# Shaping a helical minibinder against plant eIF5A-1

The target is eukaryotic translation initiation factor 5A-1 from Euphyllophyta: MSDEEHHFESSDAGASKTYPQQAGTIRKNGYIVIKNRPCKVVEVSTSKTGKHGHAKCHFVAIDIFTSKKLEDIVPSSHNCDVPHVNRTDYQLIDISEDGYVSLLTDNGSTKDDLKLPNDDTLLQQIKSGFDDGKDLVVSVMSAMGEEQINALKDIGPK

The starting design is an 82-residue minibinder: SAHNQLFYLLKQVRIYAEAVAGRVDQHRVFHRARPILQERFAEAMAEAEGEEELPEEVVEEILEEMKEAVDEIVEEEEEALQ

The site is a set of target strands where hydrophobic Ile93 and Leu104 lie among acidic Asp94, Asp112 and Asp135. The binder's first helix covers the hydrophobic pair, while its second runs past Asp94 and Thr110. Residues numbered above 90 are the target's, and all others named here are the binder's.

All structures and effects on binding are a model's predictions, plausible but unmeasured. Each round makes swaps in the working design, the best so far, and only a predicted gain is carried forward.

## Both helices across the central strands

What does L6M/F30Y do, with a swap in each helix? It is predicted to bind worse. Leu6 rests against target Gly108, whereas methionine only grazes Gly108 and Leu104. Tyr30 keeps the contact that Phe30 makes with Asp94 but loses Ile93. Looser packing at either position could explain the loss.

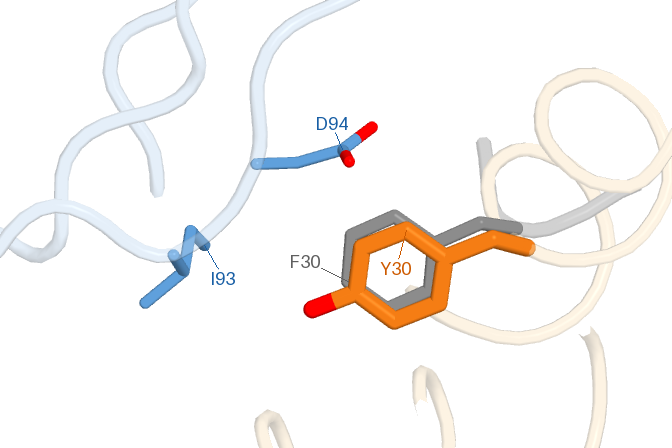
F30Y is shown beside target Ile93 and Asp94, with the old side chain gray, the new one orange and target residues blue. Here and below, any dashes link polar atoms that lie close in one sampled model; the text counts only contacts that most of the models share.

How does L6A/R14L/R34Q fare? It is a large predicted loss. In the working design, Arg14 hydrogen-bonds to the Ile93 backbone, and Arg34 bonds to Thr110 and forms a salt bridge with Asp112. With both charges gone and Leu6 shortened, the model cannot place the binder reliably, so the new contacts are unknown.

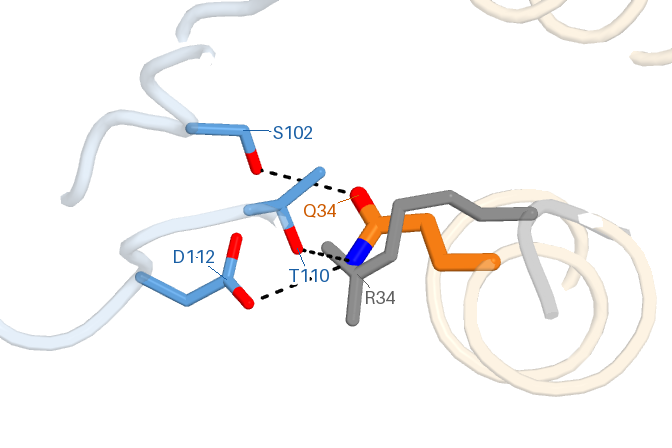
R34Q is shown with target Ser102, Thr110 and Asp112.

What if F7Y adds a hydroxyl to a ring on the first helix? The design is predicted to bind better, and Tyr7 is kept. Phe7 lies against Gln91, Leu104 and Asp135. Tyrosine retains those contacts, reaches Ile93 and hydrogen-bonds to Asp135, although Phe30 slips off Ile93. A ring with a polar tip seems well suited to this boundary between hydrophobic and acidic surface.

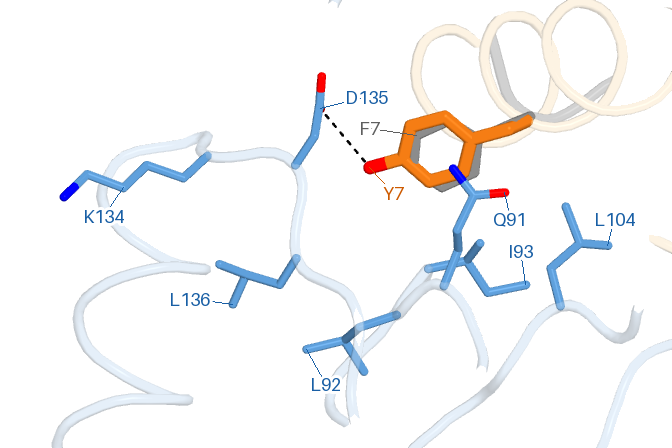
F7Y is shown among target Gln91, Ile93, Leu104 and Asp135.

What comes of N4Q/H31Q, which puts a glutamine on each helix? Predicted binding is about the same, so neither swap is kept. Asn4 and His31 have no lasting target contact, and the glutamines merely brush Gln91 and Ser96, respectively. The binder's loop residue Asp25 also comes close to the like-charged Glu97.

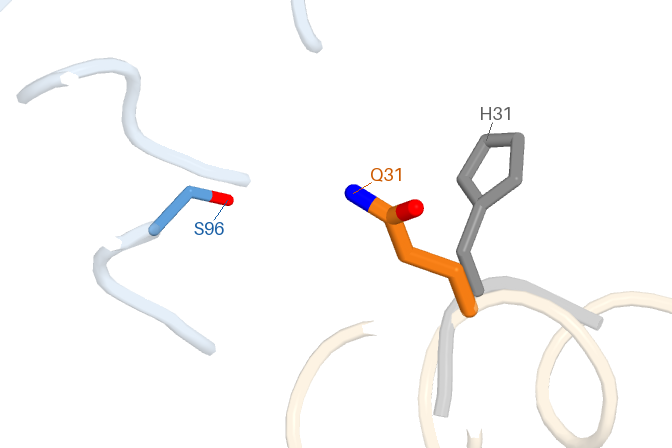
H31Q is shown near target Ser96.

Does Y7V/R34A help or hurt? It is expected to hurt greatly, and no dependable placement emerges. Valine lacks the reach and hydroxyl that connect Tyr7 to Asp135, while alanine cannot reproduce the bonds from Arg34 to Ser102, Thr110 and Asp112. The round does not separate the two effects.

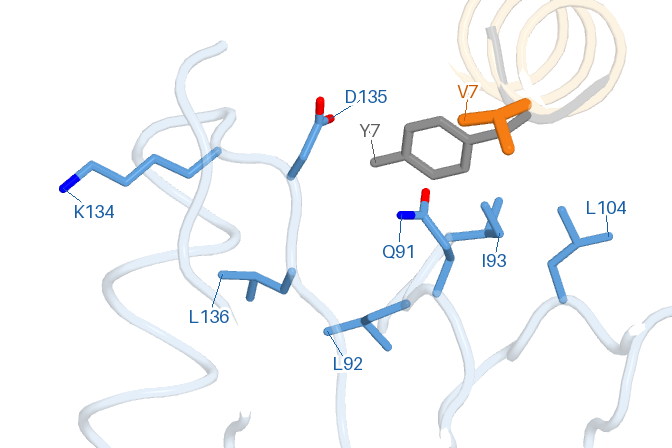
Y7V is shown with target Gln91, Ile93, Leu104 and Asp135.

## The target's exposed backbone

How does the binder respond to R14Y/Q38S? It is far less likely to bind, by the model. Arg14 on the first helix bonds to the backbone of Ile93, and Gln38 on the second to that of Gly108. Both swaps plausibly disrupt these bonds, but the variant's structure is too uncertain to tell.

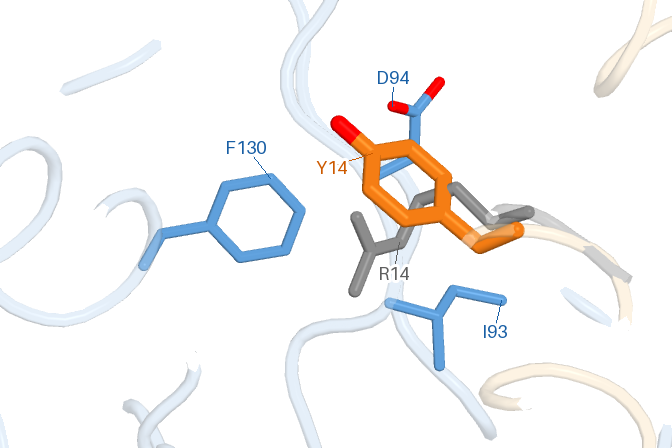
R14Y is shown beside target Ile93, Asp94 and Phe130.

And R14Y alone? This is also a large predicted loss. Tyrosine still touches Phe130 but gives up the Ile93 backbone bond and the contact with Asp94. Elsewhere, His27 leaves Ser96 and Asp25 nears Glu97, and a new bond from Gln38 to Thr110 does not compensate. Arginine's flexible reach and positive, hydrogen-donating tip probably suit this acidic spot better than a rigid ring.

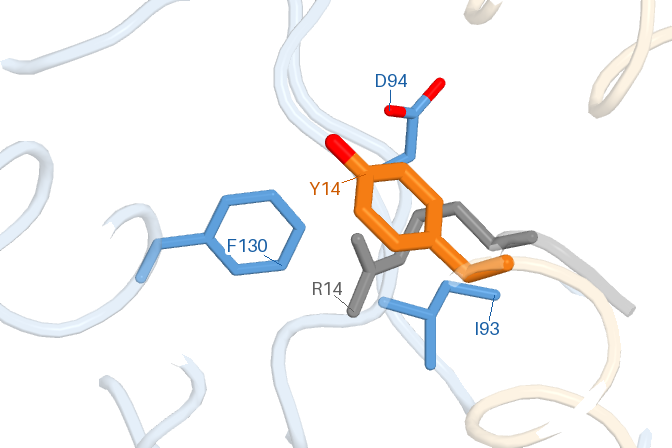
The single swap R14Y is shown with target Ile93, Asp94 and Phe130.

## The hydrophobic patch and its acidic border

What happens with H3F/L6H/F30H? The design is predicted to bind much worse. His3, near the start of the first helix, bonds to Gln91 and touches Leu104 and Asp106, whereas phenylalanine keeps only Leu104. His6 still meets Gly108, and His30 even adds a bond to Asp94. The contacts alone do not explain so large a drop.

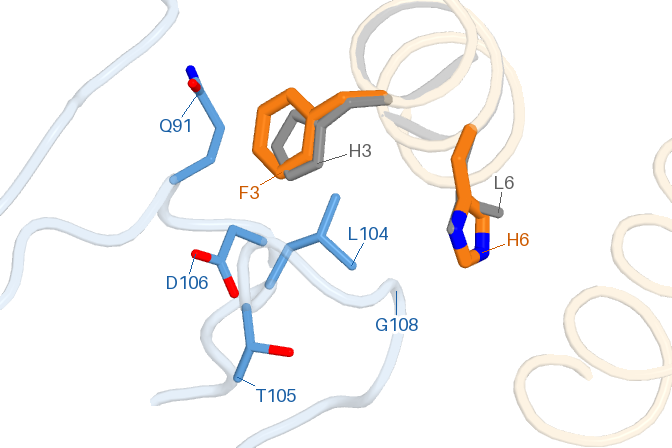
H3F/L6H is shown with target Gln91, Leu104, Asp106 and Gly108.

Where does Y7F/H27I lead? To a large predicted loss, with no trustworthy arrangement of the complex. Y7F removes the hydroxyl that bonds to Asp135, undoing the earlier gain. His27 on the second helix bonds to Asp94 and the Ile95 backbone, which an isoleucine side chain cannot do, so that swap probably adds to the cost.

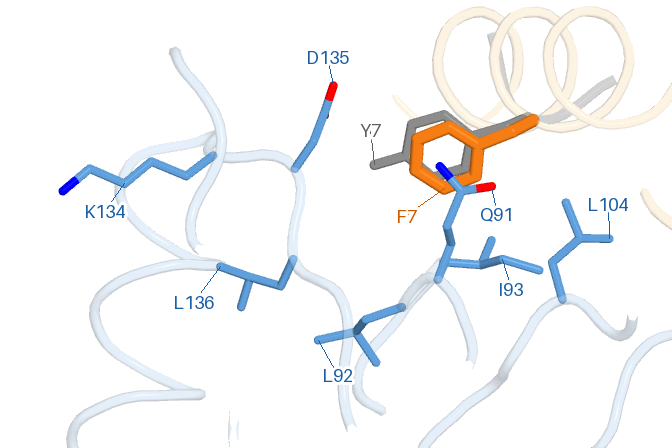
Y7F is shown among target Gln91, Ile93, Leu104 and Asp135.

What does L10P do within the first helix? It is expected to hurt badly. Leu10 sits on Ile93 and Leu104, and with proline there the model finds no convincing fit. Proline offers less hydrophobic reach and lacks the backbone hydrogen that a helix uses, so it may disturb both packing and fold.

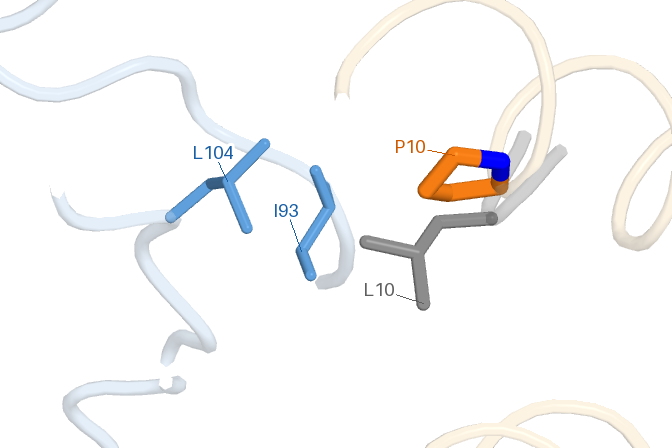
L10P is shown against target Ile93 and Leu104.

How about Y7L/K11A/R14Y, along one face of that helix? By the model, binding becomes far less likely, and the new contacts cannot be read. The swaps remove the Tyr7 hydroxyl and the Lys11 amine, which pairs with Asp135 and bonds to the Gly133 backbone. R14Y is already costly alone, so the share of the other swaps is unclear.

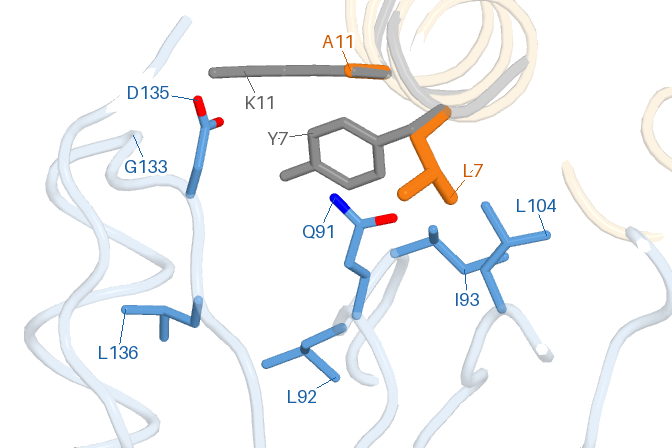
Y7L/K11A is shown near target Ile93, Leu104, Gly133 and Asp135, with the variant laid onto the earlier design's pose.

What follows from L6Y/R34A, which enlarges one side chain and trims another? A large predicted loss follows. Tyr6 adds contact with Leu104 and a bond to the Gly108 backbone, but Ala34 loses touch with Ser102, Thr110 and Asp112. Phe30 regains Ile93 as Tyr7 leaves it, and Lys11 loses its Gly133 bond. These shifts suggest that the first helix sits less well.

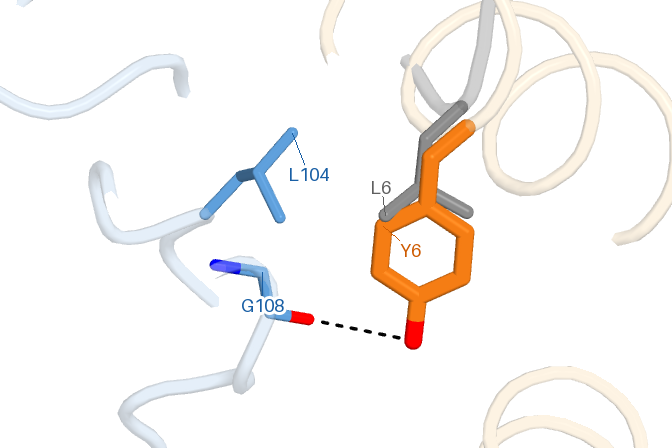
L6Y is shown beside target Leu104 and Gly108.

How does L6F/R14E compare with the working design? It is predicted to bind far worse, with no settled position on the target. Glutamate puts a negative charge where Arg14 lies against Asp94, and it cannot donate the bond to Ile93. Repulsion is a likely contributor, though the bulkier Phe6 might also crowd Gly108.

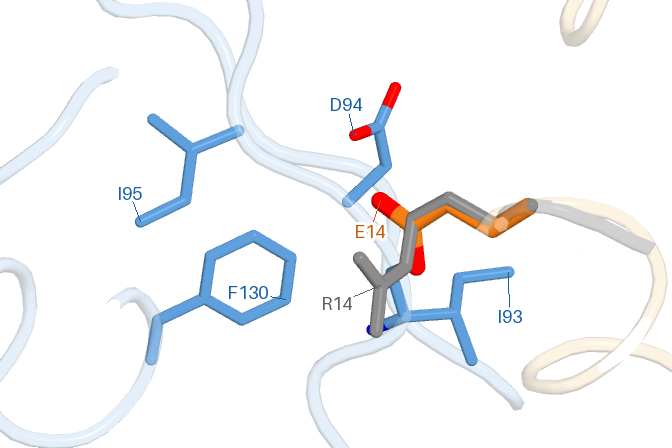
R14E is shown near target Ile93, Asp94 and Phe130, with the variant overlaid on the earlier design's pose.

What is the effect of R14Q/H27Y? It is expected to hurt severely. Arg14 and His27 approach Asp94 from different helices and bond to the backbone on either side of it. Glutamine is shorter and neutral, and tyrosine is larger than histidine, so both may miss those partners. The model leaves their placement unresolved.

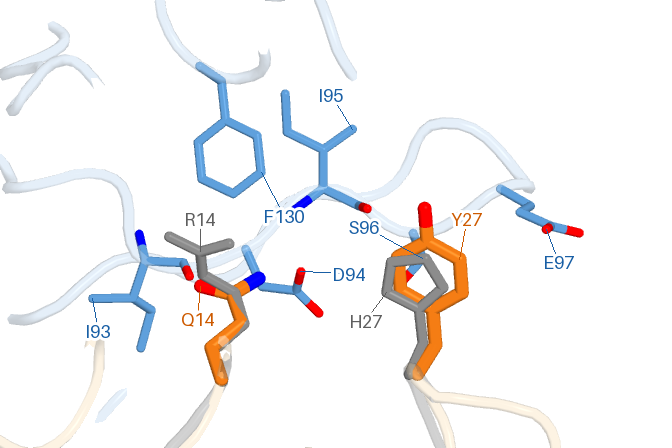
R14Q/H27Y is shown with target Ile93, Asp94, Ile95 and Ser96, with the variant laid onto the earlier design's pose.

## The rim of the site

What does H3N/V13T/D25S bring? It brings a predicted gain, and all three swaps join the working design. Asn3 trades the histidine's contacts with Gln91 and Leu104 for bonds to the backbone of Thr105 and Gly108, staying against Asp106. Positions 13 and 25 make no lasting target contact before or after. Still, removing the charge of Asp25 may ease repulsion from Glu97, which His27 now touches. No single swap can take the credit.

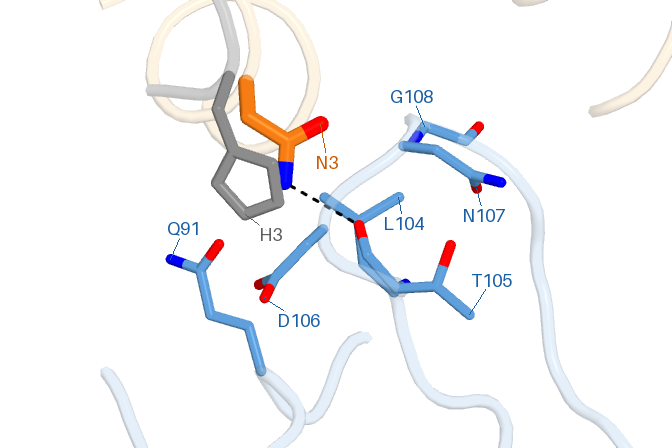
H3N is shown with target Gln91, Thr105, Asp106 and Gly108.

How does N4Q/R34I turn out? It is more likely to bind, by the model, and both swaps are kept. Asn4 only skims Gln91, while the longer glutamine hydrogen-bonds to it, perhaps because His3 no longer does. Ile34 gives up the arginine's Ser102 bond and Asp112 salt bridge and just grazes Thr110, while His31 gains a bond to Asp94. The salt bridge appears dispensable here, though neither swap is tested alone.

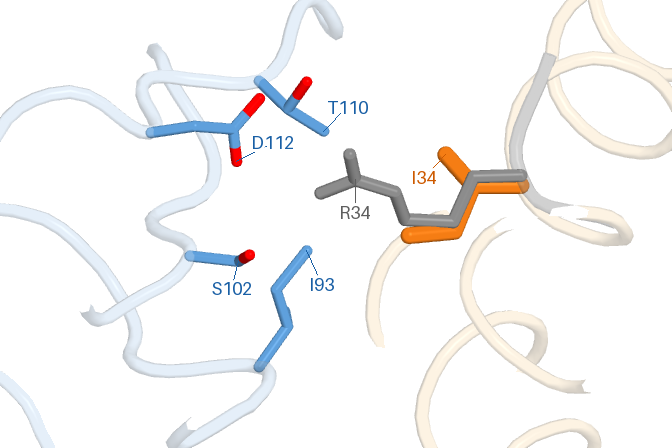
R34I is shown with target Ile93, Ser102, Thr110 and Asp112.

## The first helix beside Asp135

Does K11N change the picture? It is predicted to bind worse. Lys11 forms a salt bridge with Asp135 and bonds to the Gly133 backbone, whereas asparagine makes only glancing contact with Ile93 and Asp135. The position seems to favor length and positive charge.

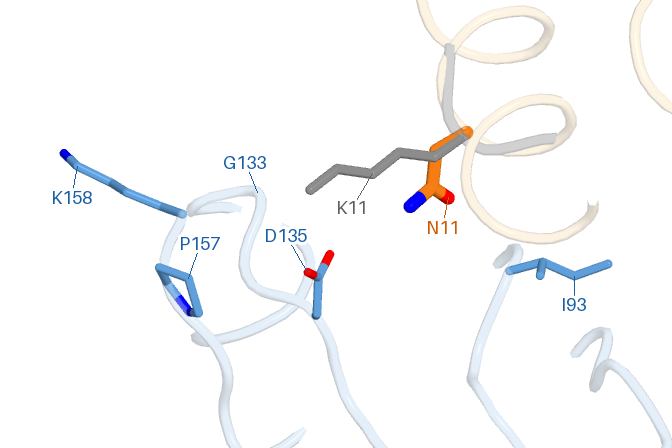
K11N is shown near target Ile93, Gly133 and Asp135.

What about Y7A? It is a large predicted loss. Tyr7 spans Gln91, Ile93, Leu104 and Asp135, but alanine scarcely reaches Gln91 and Leu104. The Asp135 bond disappears, as does the bond from Gln4 to Gln91, suggesting that the ring also steadies its neighbors.

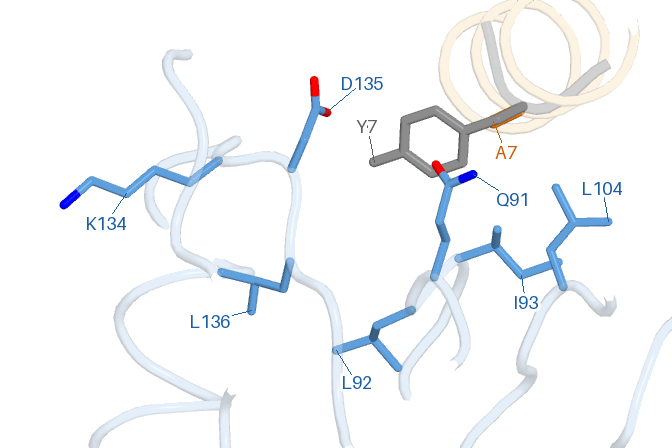
Y7A is shown among target Gln91, Ile93, Leu104 and Asp135.

What does the model make of Y7K/L10E/I34G? It predicts much weaker binding and offers no reliable complex. Charged side chains replace Tyr7 and Leu10, which cover Ile93 and Leu104, and burying charge there is probably costly. Ile34 has little contact to lose, but glycine may loosen the second helix.

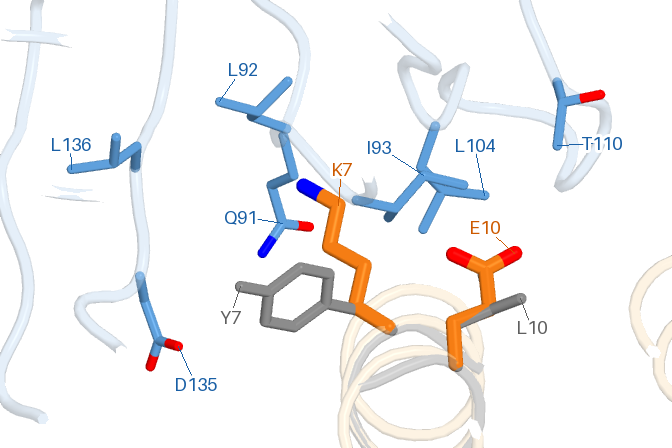
Y7K/L10E is shown near target Ile93, Leu104 and Asp135, with the variant overlaid on the earlier design's pose.

## The whole interface

The best design carries H3N/N4Q/F7Y/V13T/D25S/R34I. It is predicted to bind far better than the start, and its interface is modelled with confidence.

Its sequence is: SANQQLYYLLKQTRIYAEAVAGRVSQHRVFHRAIPILQERFAEAMAEAEGEEELPEEVVEEILEEMKEAVDEIVEEEEEALQ

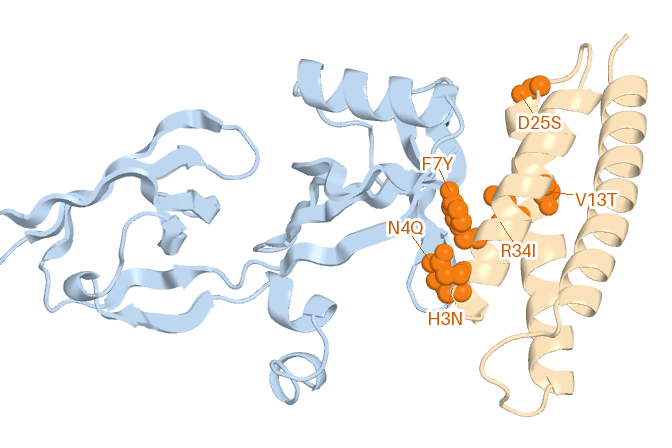
The final complex is shown with the target pale blue, the binder pale orange and the side chains that differ from the start as orange spheres.

Against this target, the predictions favor a first helix that covers Ile93 and Leu104 while bonding to the polar groups around them. That means tyrosine at binder position 7, hydrophobic leucine at 10, lysine at 11 for Asp135 and Gly133, and arginine at 14 for the Ile93 backbone beside Asp94.

Support for the other positions comes only from combined swaps. These favor hydrogen-bonding amides at 3 and 4, leucine at 6, histidine at 27 and a neutral residue at 25, with Phe30 and Gln38 left in place. Position 34 can do without a positive charge.

The predictions argue against shrinking position 7, shortening and neutralizing Lys11, replacing Arg14, or putting proline at 10. More tentatively, they disfavor charge over the hydrophobic patch and acidic side chains facing the target's acidic border.